A binder for this site on a DUF4440 domain-containing protein from Sphingopyxis has to satisfy several kinds of chemistry at once. Greasy and aromatic side chains lie among acids, arginines and exposed strand backbone, and covering a polar group costs energy unless something replaces the water it loses.

The target sequence is: MQVIEAIAACDEALRTAMLAGDAEALEQLLADDMIFVDQQGVRRSRDDDIAAHRSGLLDLSSLDFRGDRLVRPYGDLASVVVTTDVAGSYGGTAFFGTFSYLRLWKQQGDRWQIILAQCTACPSSEL

The starting binder is a nanobody, numbered sequentially rather than by an antibody scheme: EVQLVESGGGLVQAGGSLRLSCAASGFTISLYTTTWYRQAPGKEREWVAAIGNTGETRYADSVKGRFTISRDNSKNTVYLQMNSLKPEDTAVYYCNVVMVRGLLPTESYWGQGTQVTVSS

Structure prediction before any mutation:
Amino acid sequence: MQVIEAIAACDEALRTAMLAGDAEALEQLLADDMIFVDQQGVRRSRDDDIAAHRSGLLDLSSLDFRGDRLVRPYGDLASVVVTTDVAGSYGGTAFFGTFSYLRLWKQQGDRWQIILAQCTACPSSEL
Amino acid sequence: EVQLVESGGGLVQAGGSLRLSCAASGFTISLYTTTWYRQAPGKEREWVAAIGNTGETRYADSVKGRFTISRDNSKNTVYLQMNSLKPEDTAVYYCNVVMVRGLLPTESYWGQGTQVTVSS
Repeated sequence: MQVIEAIAACDEALRTAMLAGDAEALEQLLADDMIFVDQQGVRRSRDDDIAAHRSGLLDLSSLDFRGDRLVRPYGDLASVVVTTDVAGSYGGTAFFGTFSYLRLWKQQGDRWQIILAQCTACPSSEL
Repeated sequence: EVQLVESGGGLVQAGGSLRLSCAASGFTISLYTTTWYRQAPGKEREWVAAIGNTGETRYADSVKGRFTISRDNSKNTVYLQMNSLKPEDTAVYYCNVVMVRGLLPTESYWGQGTQVTVSS
């Protein structure tokens, strides 16, 4: 099985878990020491992400990709870059936007986990 | 420190106009969704209008055609232009930013509100 196909499947499991609010699935996909860097450059932990999903405050209604995932393997690591249209609510407050995600997956025994991720807000389509 | 400061409220006669401002500090407002909500005394908070990071806008049916949300990135400010005001538009208006960060805690920030009063 090609590593690219395996990573695309893991990244799809992530998308599904986020849409379902499935904190248990997220715990299996996110490394204990994962670092996330948000679009303001603030570092966030895995536990922060899991807590948000467990809180019931976050309700994602869509995570739609613009185009295909760009998957690039590097041995026991692989990167995914994808532009995503996100919509949902947080504590009853609606949000929507377009973001570029970079995720770094690492092979951890028999499974892959995200060890590093970053989100960048996409500007409007104007130049 | 993240702050949102609303301004531009006041007393206006029915049919009049006001422009509300939501000035952000401590972050770049264009990276996120900014939403105007309003709350009249004794009523639940009502969603009014929103602008996303791409500039896409959305409006409640009750304000479509009368209100326009916009953003000036150079001033880190979102505006709500309110035309053809009616007494039922009387409320405290709040701006809200939801910081959507992908695999992350989402955070929500509110301004202090600005009073809009529309007299008949």

Every structure and binding effect described here is computed, not measured. Each design is built on the best so far, the working design, and compared with it.

## A hydroxyl at 100

Val100, in the binder's CDR3 loop, rests against the target's Phe95 and Phe99, and its backbone hydrogen-bonds to Gln39. Which binds more tightly, the working design or one with threonine in place of Val100?

Neither: the predictions look equivalent, so valine stays. Threonine leaves the aromatic rings and lies against Gln39, hydrogen-bonding to it. Polar contact may roughly repay the lost hydrophobic contact.

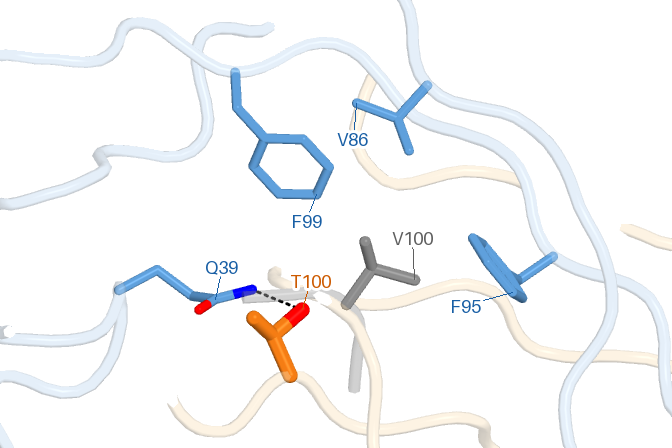
Threonine in place of Val100 near Gln39, Phe95 and Phe99, with the old side chain gray, the new one orange and target residues blue. Here and below, any dashes link polar atoms that lie close in one sampled model; the text goes by what most predictions agree on, which may be fewer bonds.

## Proline 105

Further along CDR3, Pro105 only grazes the target's Ala52. True or false: leucine in place of Pro105 weakens binding?

False. Predicted binding strengthens, and this becomes the working design. Leucine lies against the target's Arg44, Asp49 and Ala52, and its backbone hydrogen-bonds to Asp49. Proline has no backbone NH to donate, so the change probably supplies a missing donor as well as more surface.

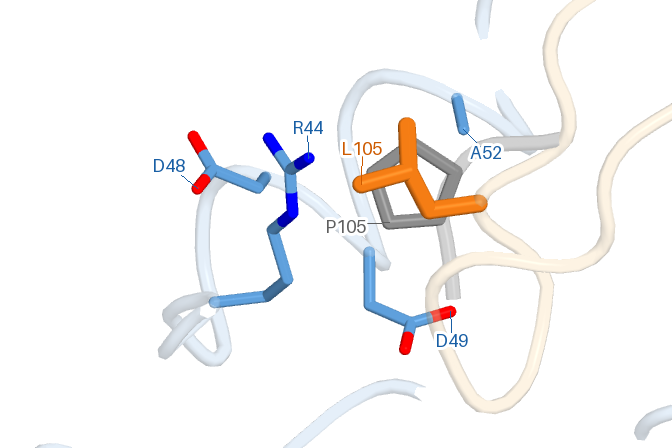
Leucine in place of Pro105, with the target's Arg44, Asp49 and Ala52.

## A longer side chain at 100

The binder's Val100 still touches the target's Phe95 and Phe99. What does leucine in place of Val100 do to the interaction?

It tightens it in the model, and leucine is carried forward. It touches Phe95 but not Phe99, and its backbone bonds to Gln39, while the binder's Tyr32 gains hydrogen bonds to the target's Gln39 and Gln40. The benefit may lie in how the loops settle, since leucine's own contacts hardly explain it.

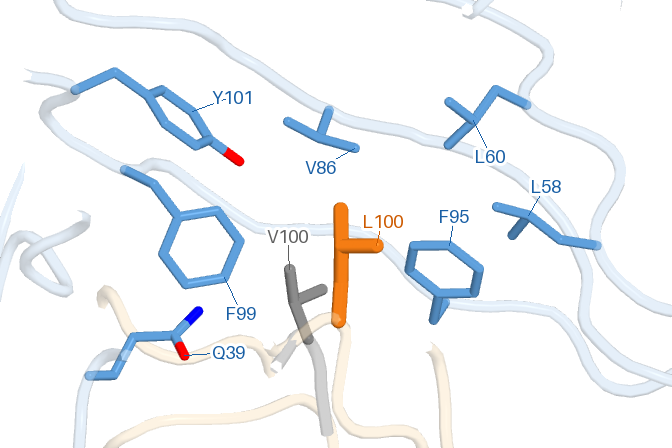
Leucine in place of Val100, with the target's Gln39, Phe95 and Phe99.

## The charge at 101

Arg101 in CDR3 forms a salt bridge with the target's Asp38, but also sits near the like-charged Arg44. How does serine in place of Arg101 compare with the working design?

Its predicted affinity falls far short. Serine still touches Asp38 but cannot form a salt bridge, and the binder's Leu103 loses a backbone bond to the target's Asp49. Attraction to Asp38 apparently outweighs any repulsion from Arg44.

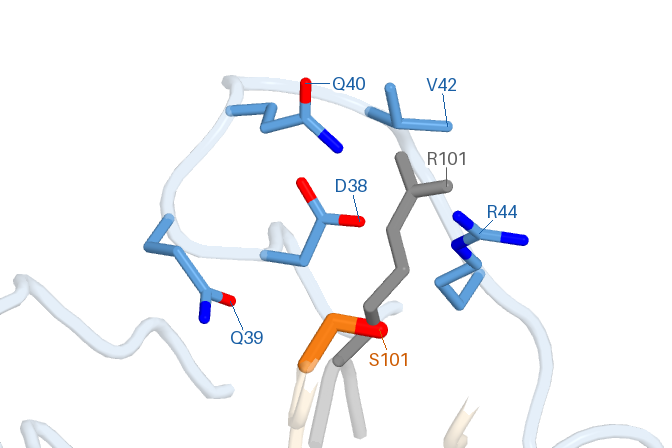
Serine in place of Arg101, with the target's Asp38 and Arg44.

## Positions 53 and 108

Asn53 in CDR2 hydrogen-bonds to the backbone of the target's Thr98 and Cys122 and touches Phe99. Ser108 in CDR3 meets the target's Tyr90. Is a design with glutamine in place of Asn53 and phenylalanine in place of Ser108 a stronger binder?

No, it is predicted to be far weaker, and the model cannot place it confidently on the target. Both side chains grow, so crowding is conceivable, but there are no reliable contacts to show which change matters.

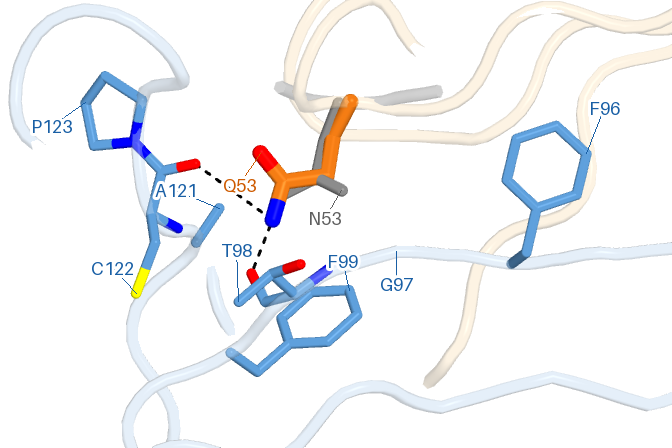
Glutamine in place of Asn53, with the target's Thr98, Phe99 and Cys122.

## Trimming 53 and 104

Leu104 in CDR3 nestles among the target's Met18, Leu26, His53 and Leu58, its backbone bonded to Asp49. This design puts valine in place of Leu104 and glycine in place of Asn53, the binder's link to the target backbone. Which binds more tightly, this or the working design?

The working design is favored by a wide computed margin. The new binding geometry is again too uncertain to read. Losing asparagine's hydrogen bonds or leucine's reach could each be responsible.

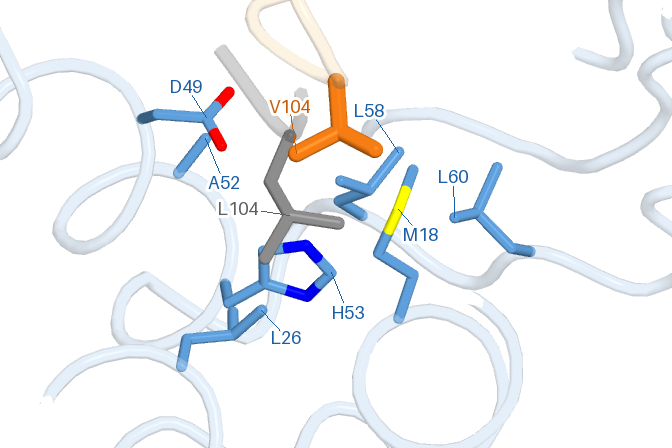
Valine in place of Leu104, with the target's Met18, Leu26, His53 and Leu58.

## Glycine 102

Gly102 in CDR3 just brushes the target's Phe36 and Asp49. True or false: leucine in place of Gly102 makes a weaker binder?

True, and the predicted loss is large. Leucine finds the target's Leu63 and Tyr101, but the binder's neighboring Leu103 loses touch with the target's Leu30 and Met34. Glycine may allow a loop shape that a bulky side chain disturbs.

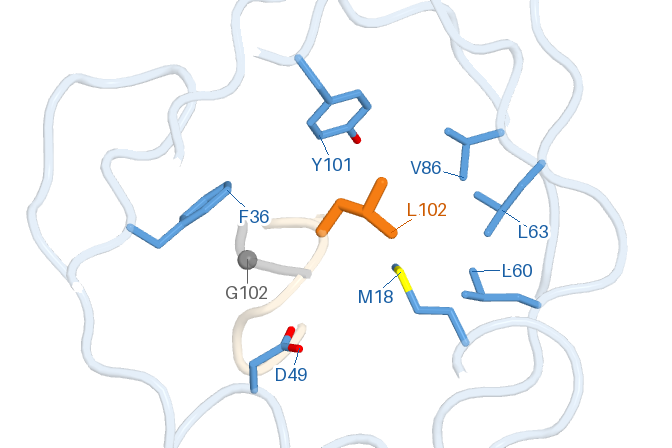
Leucine in place of Gly102, with the target's Phe36, Leu63 and Tyr101.

## Neighbors at 101 and 102

The binder's Arg101 pairs with the target's Asp38, while Gly102 skims Phe36 and Asp49. What happens with tyrosine in place of Arg101 and lysine in place of Gly102?

The modelled interaction loosens greatly. Tyrosine leans on the target's Arg44, and lysine scarcely reaches Arg44 or Asp49. Moving the positive charge along does not restore the salt bridge, though either change could account for the loss.

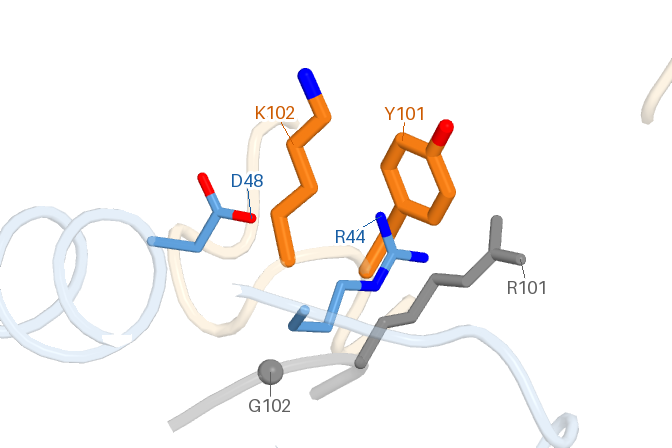
Tyrosine in place of Arg101 and lysine in place of Gly102 near the target's Arg44 and Asp48, with the old binder laid onto the new pose.

## Positions 28 and 101

Thr28 in CDR1 makes only glancing contact with the target's Gln40. How does affinity compare with asparagine in place of Thr28, plus alanine in place of Arg101, the binder's partner for Asp38?

It is computed to fall well below the working design. Asparagine finds no lasting contact, and alanine touches Asp38 without a charge to offer. The serine result makes the missing arginine the likelier cause.

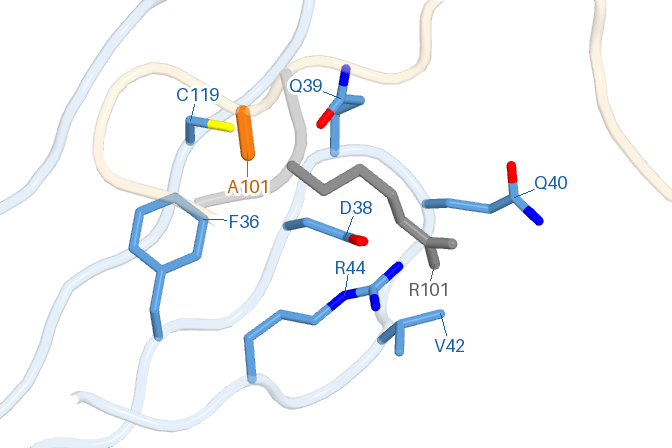
Alanine in place of Arg101, with the target's Asp38, Gln40 and Arg44.

## Positions 33 and 103

Thr33 in CDR1 touches the target's Phe95 and Phe96 and bonds to the latter's backbone. Leu103 in CDR3 sits in a pocket of the target's Leu14, Met18, Leu30, Met34 and Phe36. Do serine in place of Thr33 and phenylalanine in place of Leu103 make a stronger binder?

Yes, the prediction is stronger, and both join the working design. Serine keeps the Phe96 bond but leaves Phe95. Phenylalanine retains leucine's contacts and also reaches the target's Asp49, Arg103, Ile114 and Ala117. Fuller occupation of the pocket is a plausible reason, although neither change is tested alone.

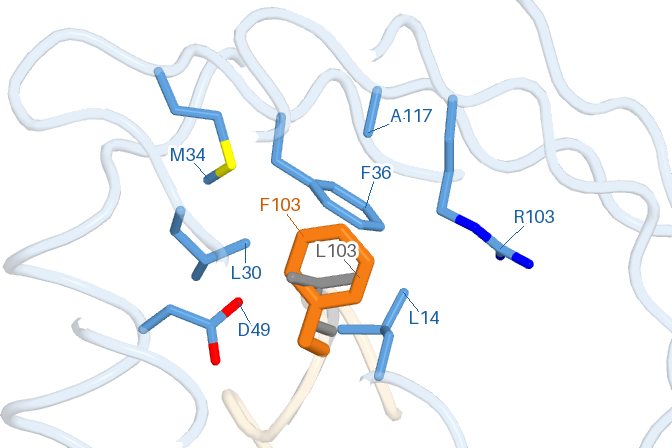
Phenylalanine in place of Leu103, with the target's Leu14, Leu30, Met34, Phe36 and Ala117.

## Positions 104 and 106

The binder's Leu104 covers the target's Met18, Leu26, His53 and Leu58, and its Thr106 touches Leu58 and Tyr90. Which binds more tightly, the working design or one with tryptophan in place of Leu104 and isoleucine in place of Thr106?

The working design does, by far, in the model. Yet tryptophan extends to the target's Gly21, Asp22 and Ala23 and bonds to Met18's backbone, while isoleucine adds Phe95. Elsewhere, the binder's Asn96 loses its bond to the target's Thr93. These contacts do not readily explain so large a drop.

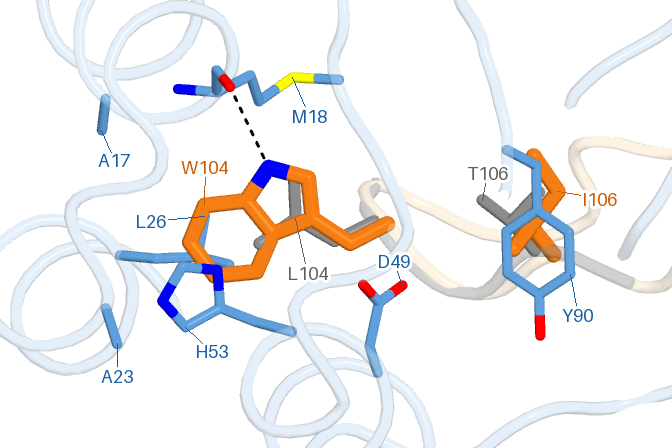
Tryptophan in place of Leu104 and isoleucine in place of Thr106, with the target's Met18, Ala23, His53 and Tyr90.

## A positive charge at 32

Tyr32 in CDR1 lies against the target's Gln39 and Gln40 and hydrogen-bonds to both. True or false: lysine in place of Tyr32 weakens binding?

True, predicted binding is much weaker. Lysine keeps only a hydrogen bond to Gln40. Its flexible, positively charged side chain may be poorly suited to engaging both glutamines.

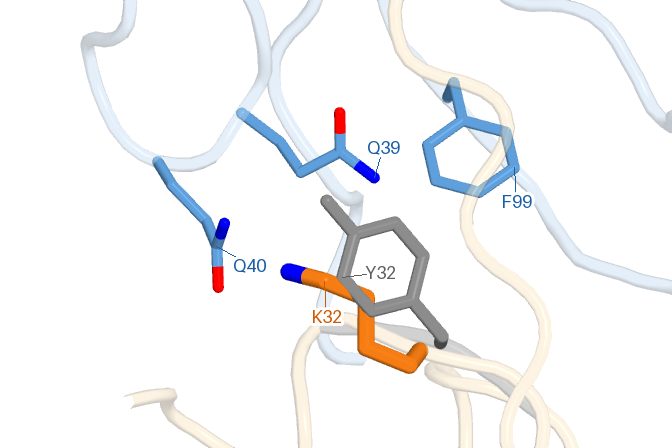
Lysine in place of Tyr32, with the target's Gln39 and Gln40.

## A positive charge at 104

The binder's Leu104 offers plain hydrocarbon to the target's Met18, Leu26, His53 and Leu58. What does arginine in place of Leu104 do?

Nothing notable: the modelled interaction holds, and leucine stays. Arginine gives up Leu26 but keeps the others, adding hydrogen bonds to His53 and the backbone of Met18 and Leu58. Its long stem probably stands in for leucine while its tip finds polar partners.

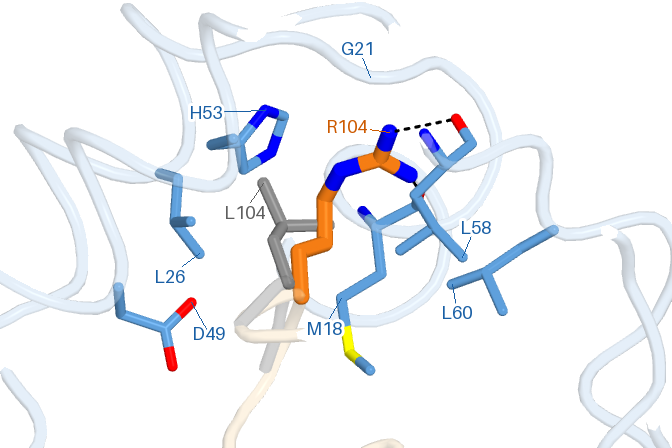
Arginine in place of Leu104, with the target's Met18, His53 and Leu58.

## Glutamate 56

Glu56 in CDR2 rests on the target's Phe96. How does tyrosine in place of Glu56 compare in affinity?

It closely matches the working design in the prediction and is not kept. Tyrosine touches the same ring and nothing new, suggesting a tolerant position.

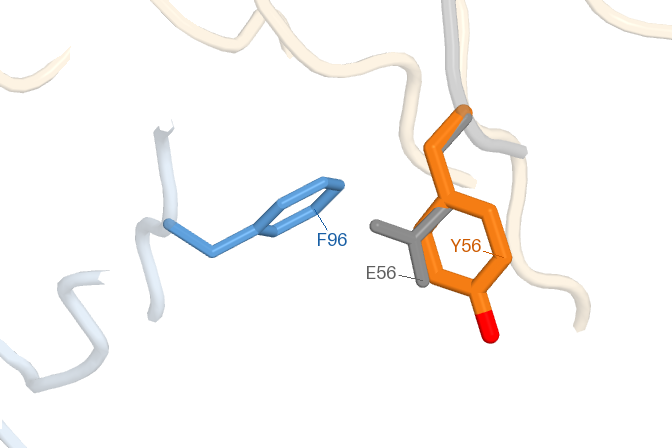
Tyrosine in place of Glu56, with the target's Phe96.

## Trimming 101 and 104

The binder's Arg101 pairs with the target's Asp38, and Leu104 spans Met18, Leu26, His53 and Leu58. Do glycine in place of Arg101 and valine in place of Leu104 give a stronger binder?

No, a far weaker one is predicted. The salt bridge disappears, and valine no longer reaches Met18 or Leu26. Losing arginine could suffice, so valine's share is unknown.

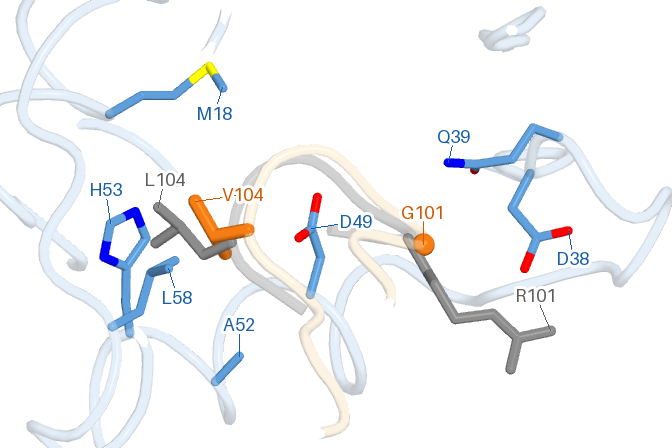
Glycine in place of Arg101 and valine in place of Leu104, with the target's Met18, Asp38 and His53.

## A negative charge at 32

The binder's Tyr32 bonds to the target's Gln39 and Gln40. Which binds more tightly, the working design or one with aspartate in place of Tyr32?

The computation finds little between them, and tyrosine stays. Aspartate preserves hydrogen bonds to both glutamines, and the binder's Phe27 and Thr28 pick up contacts with Gln40. Set beside lysine, this suggests that bonding to both amides matters more than having a ring.

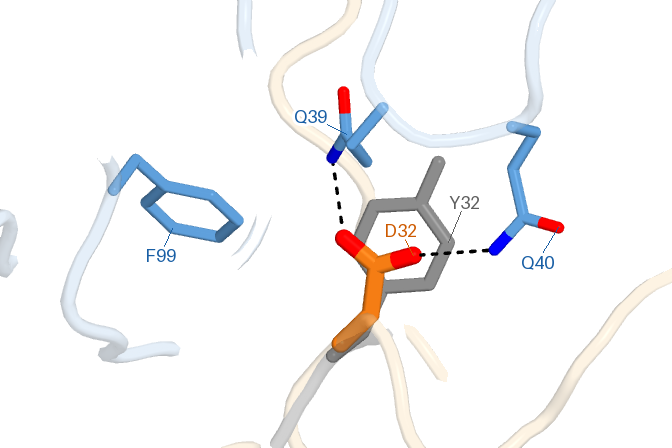
Aspartate in place of Tyr32, with the target's Gln39 and Gln40.

## Asparagines 53 and 96

The binder's Asn53 bonds to the backbone of the target's Thr98 and Cys122, and its Asn96, in CDR3, bonds to Thr93. True or false: threonine in place of Asn53 with serine in place of Asn96 weakens binding?

True, the pair is predicted to bind less well. Threonine keeps the Thr98 bond and touches Gly97 and Phe99 but loses Cys122, while serine hardly reaches Thr93. Either shorter side chain may fall short of a useful partner.

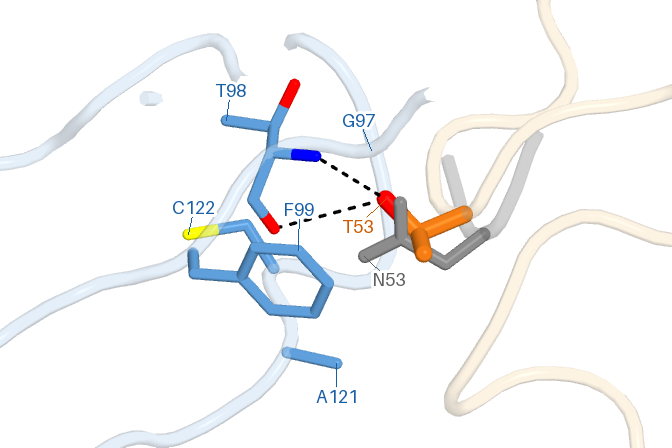
Threonine in place of Asn53, with the target's Thr98, Phe99 and Cys122.

## Positions 100 and 102

The binder's Leu100 now meets the target through a backbone bond to Gln39, and Gly102 lightly touches Phe36 and Asp49. What do valine in place of Leu100 and alanine in place of Gly102 do?

They loosen the predicted interaction. Valine keeps the bond and touches Phe95, and alanine settles against Phe36 and Asp49, but the binder's Glu107 loses a salt bridge to the target's Arg44. Undoing the earlier leucine gain could explain the result, so alanine's effect is unclear.

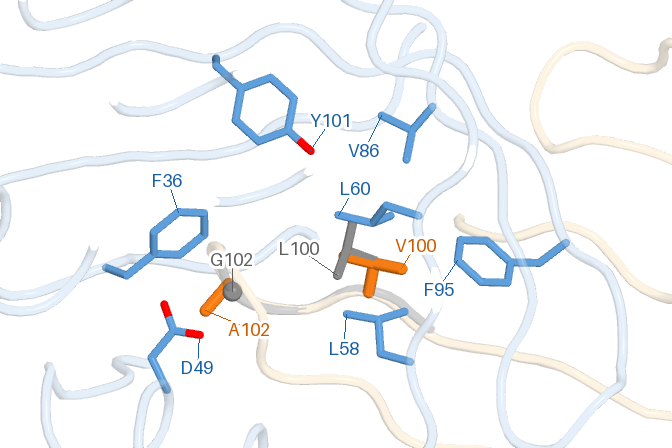
Valine in place of Leu100 and alanine in place of Gly102, with the target's Phe36, Asp49 and Phe95.

## What the target wants

The best design overall carries serine in place of Thr33, leucine in place of Val100, phenylalanine in place of Leu103 and leucine in place of Pro105. It is predicted to bind far better than the start, with a confidently modelled interface.

Its sequence is: EVQLVESGGGLVQAGGSLRLSCAASGFTISLYSTTWYRQAPGKEREWVAAIGNTGETRYADSVKGRFTISRDNSKNTVYLQMNSLKPEDTAVYYCNVVMLRGFLLTESYWGQGTQVTVSS

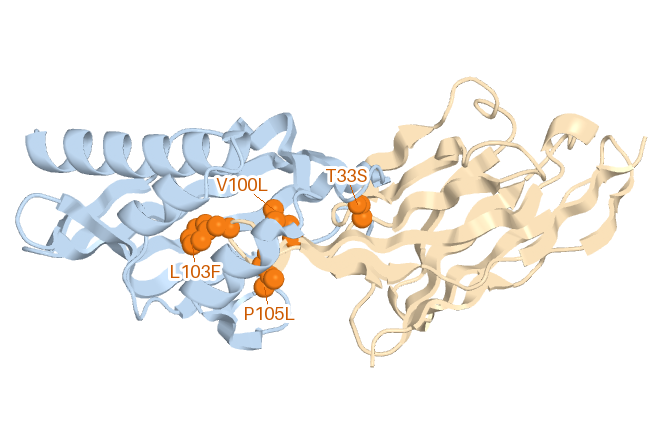
The whole final complex, with the target pale blue, the binder pale orange and side chains that differ from the start as orange spheres.

The predictions favor a CDR3 that combines hydrophobic filling with well-placed polar groups. On the binder, that means arginine at 101 for the target's Asp38, leucine at 100 and 105, and backbone NH groups at 103 to 105 available to the target's Asp49. Phenylalanine at 103, tested only alongside serine at 33, suits the pocket around the target's Met34 and Phe36. Position 104 accepts leucine or arginine, both long enough to reach the target's Met18.

Outside CDR3, the predictions favor tyrosine or aspartate at 32 to bond with the target's Gln39 and Gln40, while 56 takes glutamate or tyrosine. Asn53 looks worth keeping, though it is only ever changed in pairs. They argue against removing the arginine at 101, adding bulk at 102, putting lysine at 32, or combining tryptophan at 104 with isoleucine at 106, a reminder that more contact need not mean better predicted binding.